# Tuning a minibinder against a phage major capsid protein

The target is a phage major capsid protein from Mycobacteriaceae.

Target sequence: MYLSAERLALANQAVKETFEQCSIVWQAIPHWDTGDPGQITVADGKYSPAGFLSIDQKAIPFVITLAEANAPTPDLLLTQVMATAKDLAQQVDDAVLPLIFTGASTNTSTGGGPAALLASLIKTRARIEDAGYRAPSCIITNTEGLLKLSQFSSGVSILGQLTAAANVNSLYRTVPLNPSDGVLKLVFVGRRRRIPQGGAPQASPGEEPVDLAVALPPSLEVDGETGGNIQLTARIRYAKRITDANGLAALHA

Starting binder sequence: GKYSDEEDLKIFLKYEAEDLLPLFVKYGISEESVKKFVREQFAGNDPKFEKLVEEFLEKLRKLR

Backbone model:
């Protein structure tokens, strides 16, 4: 017995919770369970023609000693598990978030000043609403985008005015959208249902314009034991699906 | 590179370790284990290192 059932259950819970707190994809993009952890494809959620997507895997192997695994407290085990799950979340965000930006049906330019941003955001809101996504939208943006959205005009940050005008209730900053040229990039993620900041619910497949089909949720696997070390892997198996690109709209400066 | 050793520690604490603070609280991770985790990334004898880590641990204490 490499780990007690109690320690393994605790470590698995830590993987899930750490991933949930650290992954913008998990927080912002609705997800659903495919029902078969071993499946290798999933329907792409399109109608004409229907197609299939390969299930992707992110997996990070790591090692703990038997002494750490069986120490009087689980602290060293859990700290390693949390660090690994944070890295797993980053790998998923790095793989998925740029593809949501490039997969948007439009990518239009905007000026960086208050008036230009307001006009661009209202126009983008209208595009998303015309596509049928009338619940408040999500913005995923880079560092420059967050700076521009938060800039001051007349002594007040314009962020609240911009998000209200854009019908946006959630905003995320992500490093994968940071280009070498330092320009604003953002994507509106349209919503059919209200989804609050930080809590994308499990959704029906195809209900939202982008979802994450999850074959294997963030979890921990014990691979084996050799020489007083336990080999572990934190993994997720998923497919990012853009079921309606018209529900996504990008801006760049 | 782009950052000094002190600046690398500040970036690590800000962008890697701070995200884990609520989880360290939830799971009752001891300050000793947190300090060990941080030290595995950086040398522990620099007076600036100890000050920065202690400031980070104070954030942990305030959440408890």
């Amino acid at each position: 017995m490499y780990l007690s059932a109690e320690r393994l259950a605790l470590a698995n819970q830590a993987v899930k919770e750490t991933f949930e707190q650290c992954s913008i994809v998990w927080q912002a993009i609705p997800h659903w369970d495919t029902g078969d952890p071993g499946q290798i494809t999933v329907a792409d959620g399109k109608y004409s023609p229907a197609g299939f997507l390969s299930i992707d895997q992110k997996a990070i192997p790591f090692v703990i000693t038997l002494a750490e695994a069986n120490a009087p407290t689980p602290d060293l085990l859990l700290t390693q598990v949390m660090a690994t799950a944070k890295d797993l979340a980053q790998q998923v965000d790095d793989a998925v978030l740029p593809l949501i930006f490039t997969g948007a049906s439009t990518n239009t330019s905007t000026g960086g000043g208050p008036a230009a941003l307001l006009a661009s955001l209202i126009k983008t809101r209208a595009r998303i609403e015309d596509a049928g996504y009338r619940a408040p939208s999500c913005i995923i943006t880079n560092t420059e985008g967050l700076l521009k959205l938060s800039q001051f005009s007349s002594g007040v940050s314009i962020l609240g005015q911009l998000t209200a005008a854009a019908n946006v209730n959630s905003l995320y900053r992500t490093v994968p959208l940071n280009p070498s040229d330092g320009v604003l990039k953002l994507v509106f993620v349209g919503r059919r249902r209200r989804i609050p900041q930080g809590g994308a619910p499990q959704a029906s497949p195809g209900e939202e314009p982008v979802d994450l089909a999850v074959a294997l949720p963030p979890s921990l696997e014990v691979d084996g034991e050799t020489g007083g070390n336990i080999q572990l892997t934190a993994r997720i198996r998923y497919a990012k699906r853009i079921t309606d690109a018209n529900g996504l709209a990008a801006l760049h400066a | 590179g782009k950052y000094s050793d002190e600046e690398d520690l500040k970036i690590f604490l800000k962008y890697e370790a701070e995200d884990l603070l609520p989880l360290f609280v939830k799971y009752g991770i001891s300050e000793e284990s947190v300090k060990k985790f941080v030290r595995e990334q950086f040398a522990g004898n620099d007076p600036k290192f100890e000050k920065l880590v202690e400031e980070f641990l104070e954030k942990l204490r305030k959440l408890r």

None of these binders has been made or tested; their structures and binding effects are all predictions.

## The end of the first helix and the adjoining loop

The first mutant carries the binder swap Tyr27Arg. According to the prediction, it binds the target worse than the parent, meaning the best design so far. Tyr27, late in the binder's first helix, lies against the target's Leu10, Ala14, Leu78 and Met82, and hydrogen-bonds to Glu17 and the backbone of Ala14. The arginine mutant has no reliable modelled placement, but a charged group probably suits this largely nonpolar patch poorly.

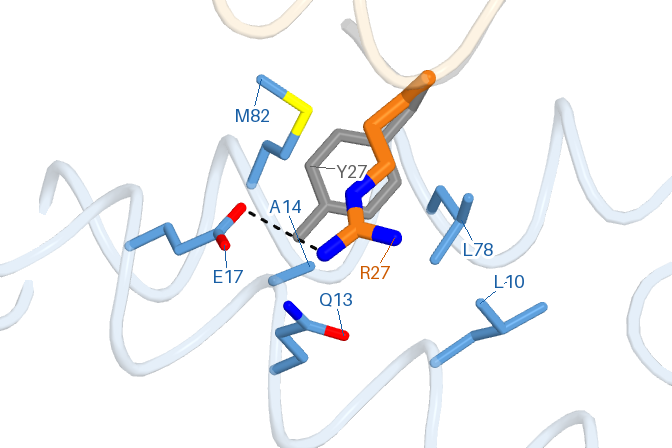
Tyr27Arg, with the old side chain in gray, the new in orange, and target residues including Leu10, Glu17 and Leu78 in blue. In every panel, a dashed line is a polar contact in that particular model; the text goes by what most predictions agree on, which may be fewer bonds.

The sequence containing Tyr27Ile is predicted to bind more loosely than the parent. Its position on the target is also uncertain. Isoleucine is nonpolar but lacks the reach, ring and hydroxyl of tyrosine, which suggests that hydrophobicity alone is not enough here.

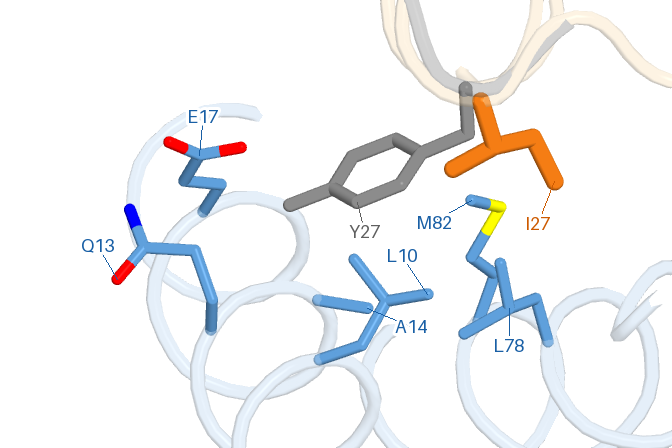
Tyr27Ile laid onto the parent's pose, near target residues Leu10, Ala14, Glu17 and Leu78.

For Leu20Gln, the model indicates impaired binding. The binder's Leu20 rests against the target's Met82 and Lys86, whereas the mutant settles into no dependable arrangement. A polar amide may be costly to bury where leucine meets methionine and the hydrocarbon stem of lysine.

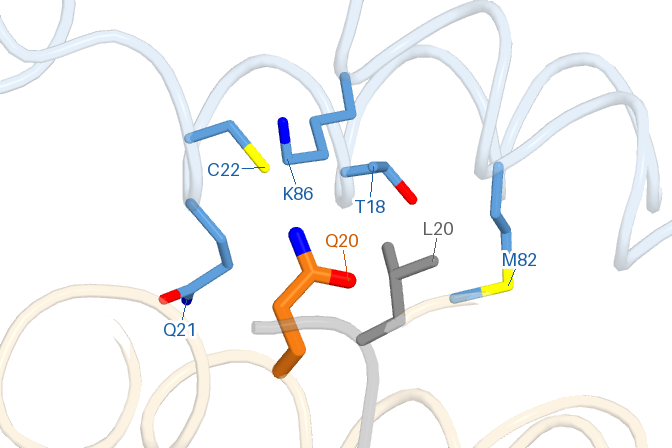
Leu20Gln with target residues Thr18, Gln21, Cys22, Met82 and Lys86.

The prediction has Tyr27Ser binding worse than the parent, and leaves its contacts unresolved. Serine keeps a hydroxyl but holds it close to the backbone. It probably cannot reach the target's Glu17 or cover Leu10 and Leu78 as tyrosine does.

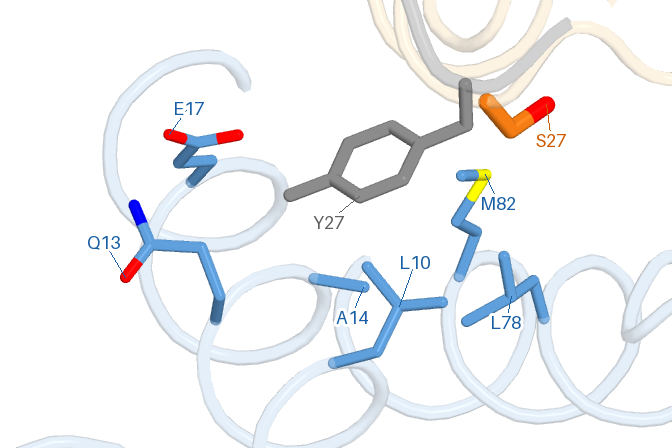
Tyr27Ser laid onto the parent's pose, near target residues Leu10, Glu17, Leu78 and Met82.

With Leu23Ile, the sequence is expected to bind more tightly, and it becomes the parent. Both side chains touch the target's Glu17, Thr18, Gln21 and Met82, while the binder's Tyr27 loses its contact with Met82. Isoleucine branches nearer the backbone and may fit differently, but the contacts do not explain the gain.

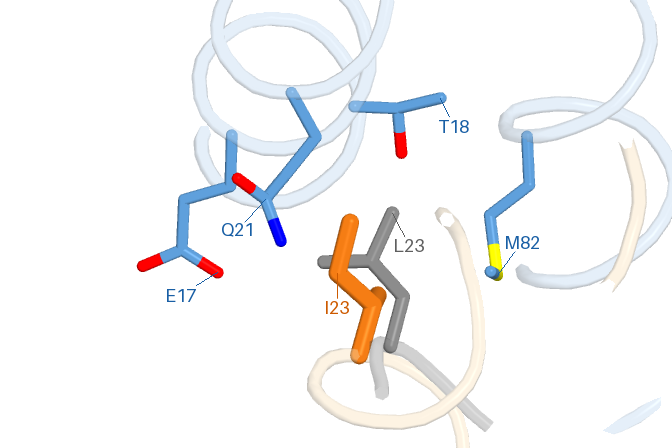
Leu23Ile among target residues Glu17, Thr18, Gln21 and Met82.

Modelling Ile29Phe gives severely impaired binding. Ile29, in the loop after the binder's first helix, nestles against the target's Asp75 and Leu78. The mutant cannot be placed with confidence, perhaps because the larger, rigid ring does not fit there. Isoleucine stays.

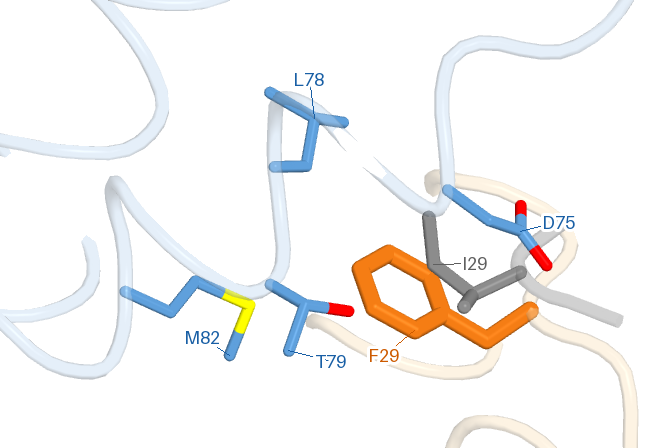
Ile29Phe beside target residues Asp75, Leu78, Thr79 and Met82.

## Earlier turns of the first helix

According to the prediction, the Phe12Ala mutant binds far better than the parent, which it replaces. The binder's Phe12 only grazes the target's Lys86, and alanine makes no lasting target contact.

The changes lie elsewhere. Binder Tyr15 gains packing against target Leu146, and binder Leu20 against target Cys22. Binder Ile29 and Lys36 let go of target Leu78 and Leu76, respectively, and binder Lys2 approaches the like-charged target Lys86. One interpretation is that removing the bulky ring lets the binder settle differently, with benefits that outweigh these costs.

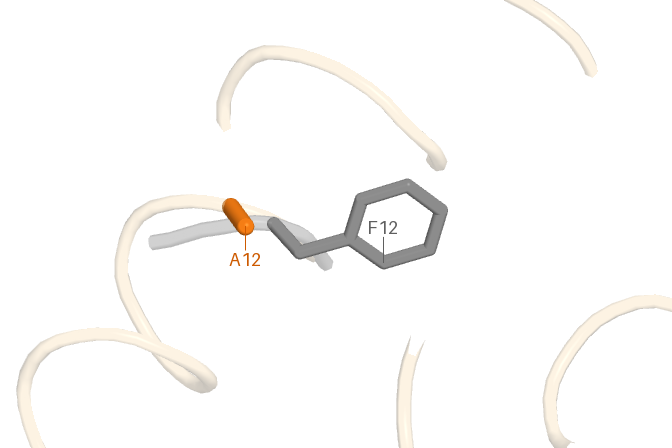
Phe12Ala, with the old binder laid onto the new pose and no target residue close enough to draw.

The sequence containing Asp19Pro binds more tightly in the model and is carried forward. The binder's Asp19 forms a salt bridge with target Lys86 in the starting design, but in the current parent it merely brushes target Gln21, as does proline. Binder Ile23 loses contact with Gln21, and binder Phe37 with target Thr79, so the contacts do not account for the improvement. Proline usually disrupts helices because it lacks a backbone amide hydrogen; here it might favor a useful local shape.

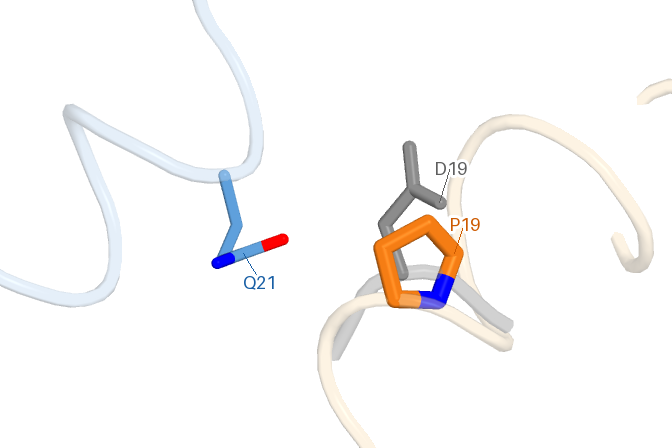
Asp19Pro next to target residue Gln21.

## Contacts along the target's helices

The computed result for Gln41Asn is impaired binding. In the parent, Gln41 of the second helix lies against the target's Ala83 and hydrogen-bonds to Lys86. Asparagine has the same amide on a chain one carbon shorter and scarcely reaches either, suggesting that length matters. Elsewhere, binder Ile23 regains target Gln21 and binder Ile11 loses target Thr143.

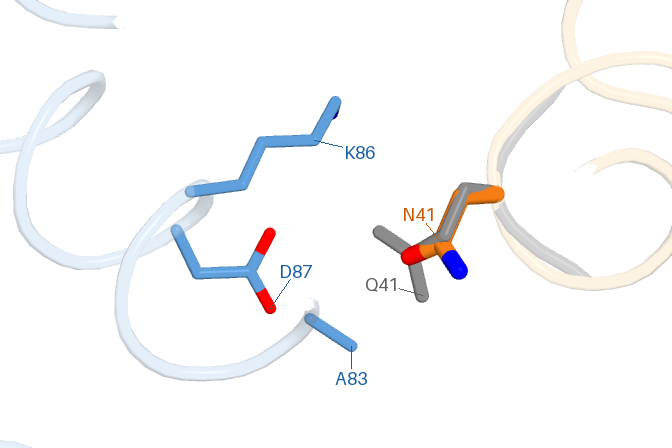
Gln41Asn facing target residues Ala83, Lys86 and Asp87.

The Tyr27Gln mutant is predicted to bind far worse than the parent. Tyrosine at this stage contacts the target's Leu10, Glu17 and Leu78, keeping its hydrogen bond to Glu17, while glutamine yields no trustworthy complex. Together with arginine, isoleucine and serine, this suggests that the site favors a broad ring and a polar tip in combination.

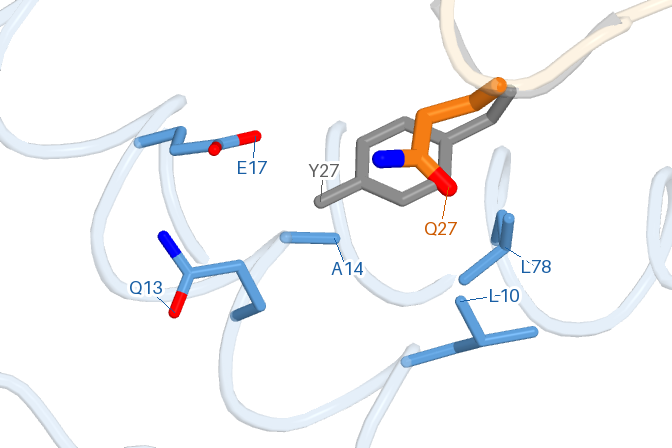
Tyr27Gln laid onto the parent's pose, near target residues Leu10, Glu17 and Leu78.

The sequence containing the reversal Ile23Leu binds with about the same predicted tightness, so the parent keeps isoleucine. Either residue meets the target's Glu17, Thr18 and Met82. With leucine, binder Tyr27 gains packing against target Ala14 and Met82, while it and binder Lys26 stop packing against Glu17. These shifts may cancel, and isoleucine's earlier advantage seems to depend on the surrounding sequence.

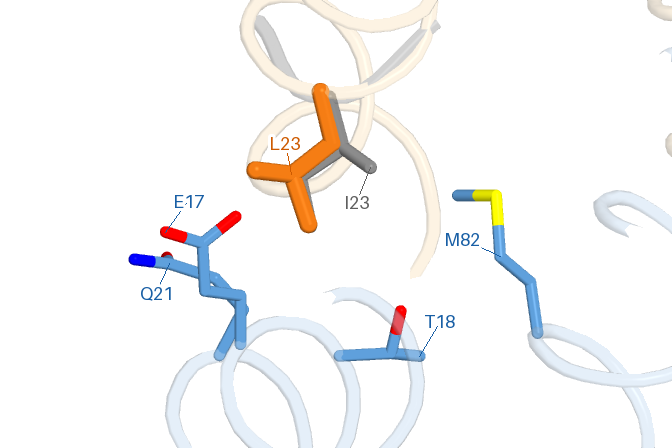
Ile23Leu among target residues Glu17, Thr18, Gln21 and Met82.

## The second and third helices

For Ser33Ala, the model shows essentially unaltered binding, and serine is retained. The binder's Ser33, in the second helix, both touches and hydrogen-bonds to the target's Asp75; alanine keeps only the packing. Binder Phe37 regains target Thr79, and binder Ile11 loses target Thr143. The hydrogen bond appears dispensable, possibly because binder Ser30 also bonds to Asp75.

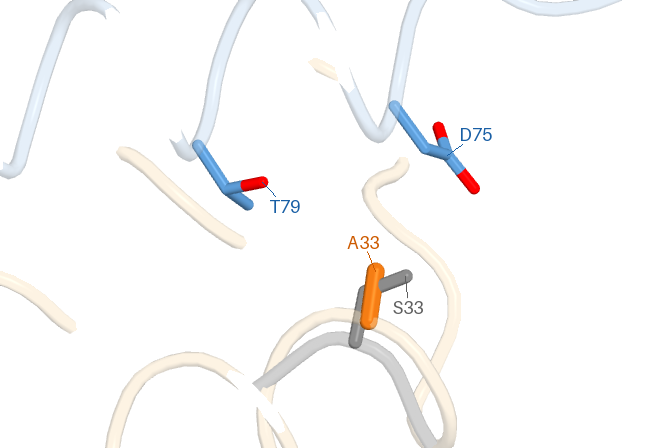
Ser33Ala beside target residues Asp75 and Thr79.

By the prediction, Lys59Ile binds much as the parent does, and it is not adopted. Position 59 lies in the binder's third helix, where neither side chain steadily contacts the target. That probably explains why losing the charge matters little.

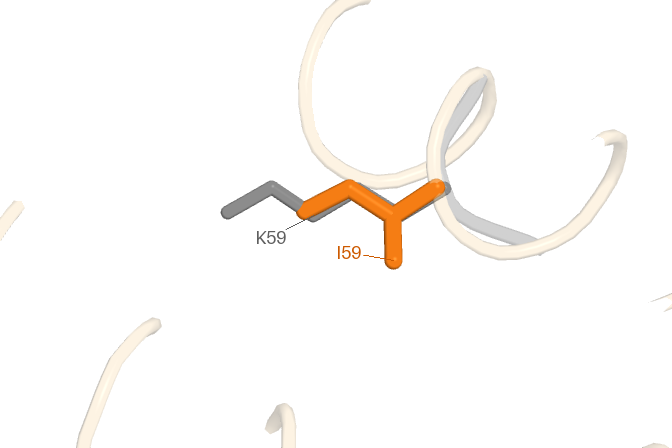
Lys59Ile, with no target residue near enough to draw.

## Around the target's Met82 and Ala83

The sequence containing Phe24Trp is expected to bind more loosely than the parent. Either ring, projecting from the binder's first helix, lies against the target's Met82, but with tryptophan the binder's Gln41 no longer packs against Ala83. The larger ring may nudge the neighboring helix away from the target.

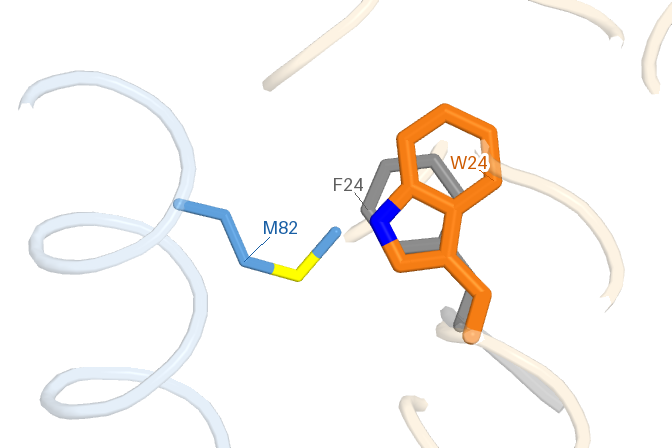
Phe24Trp against target residue Met82.

Modelling Gln41Tyr gives greatly impaired binding. Tyrosine keeps the contact with the target's Ala83 but loses the hydrogen bond to Lys86. Binder Glu16 gains a salt bridge with that lysine, apparently without compensating, and binder Ile11 loses target Thr143. Both asparagine and tyrosine give up the hydrogen bond, which points to the value of an amide at glutamine's reach.

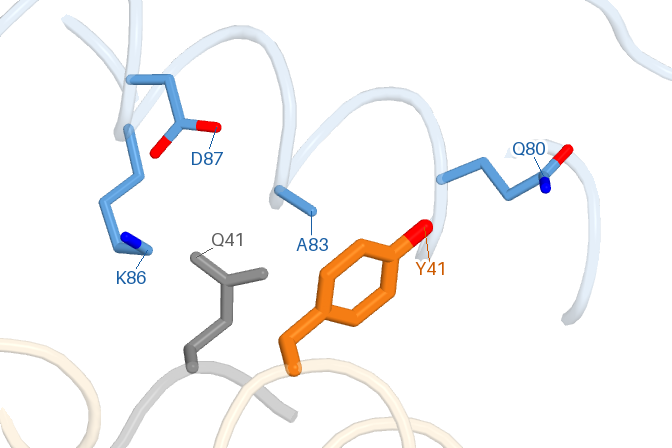
Gln41Tyr with target residues Gln80, Ala83, Lys86 and Asp87.

## The whole interface

The best design carries Phe12Ala, Asp19Pro and Leu23Ile, and is predicted to bind far better than the start.

Final binder sequence: GKYSDEEDLKIALKYEAEPLLPIFVKYGISEESVKKFVREQFAGNDPKFEKLVEEFLEKLRKLR

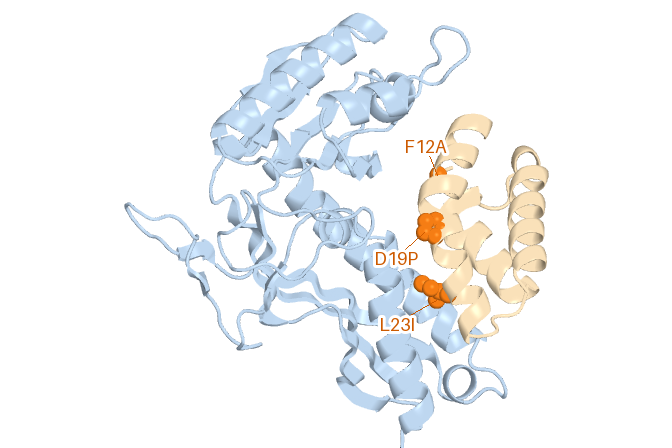
The final complex, with the target in pale blue, the binder in pale orange, and side chains that differ from the start as orange spheres.

The predictions favor a binder that covers the target's helices with closely fitted nonpolar side chains and well-placed hydrogen bonds. Binder position 27 prefers tyrosine, spanning target Leu10, Glu17 and Leu78, and position 41 prefers glutamine, reaching target Ala83 and Lys86. On the binder, leucine suits position 20, isoleucine or (in the final background) leucine suits 23, phenylalanine suits 24, and isoleucine suits 29. The modelled interface also pairs binder Lys26 with target Glu17, binder Ser30 with target Asp75, and binder Tyr15 and Glu16 with target Arg173, although no mutant probes those binder positions.

Off the main contact surface, the predictions favor alanine over phenylalanine at binder position 12 and proline over aspartate at 19, and they tolerate alanine at 33 and isoleucine at 59. They argue against giving up the tyrosine at 27, putting a polar amide at 20, adding bulk at 24 or 29, and trading the glutamine at 41 for a shorter or aromatic side chain.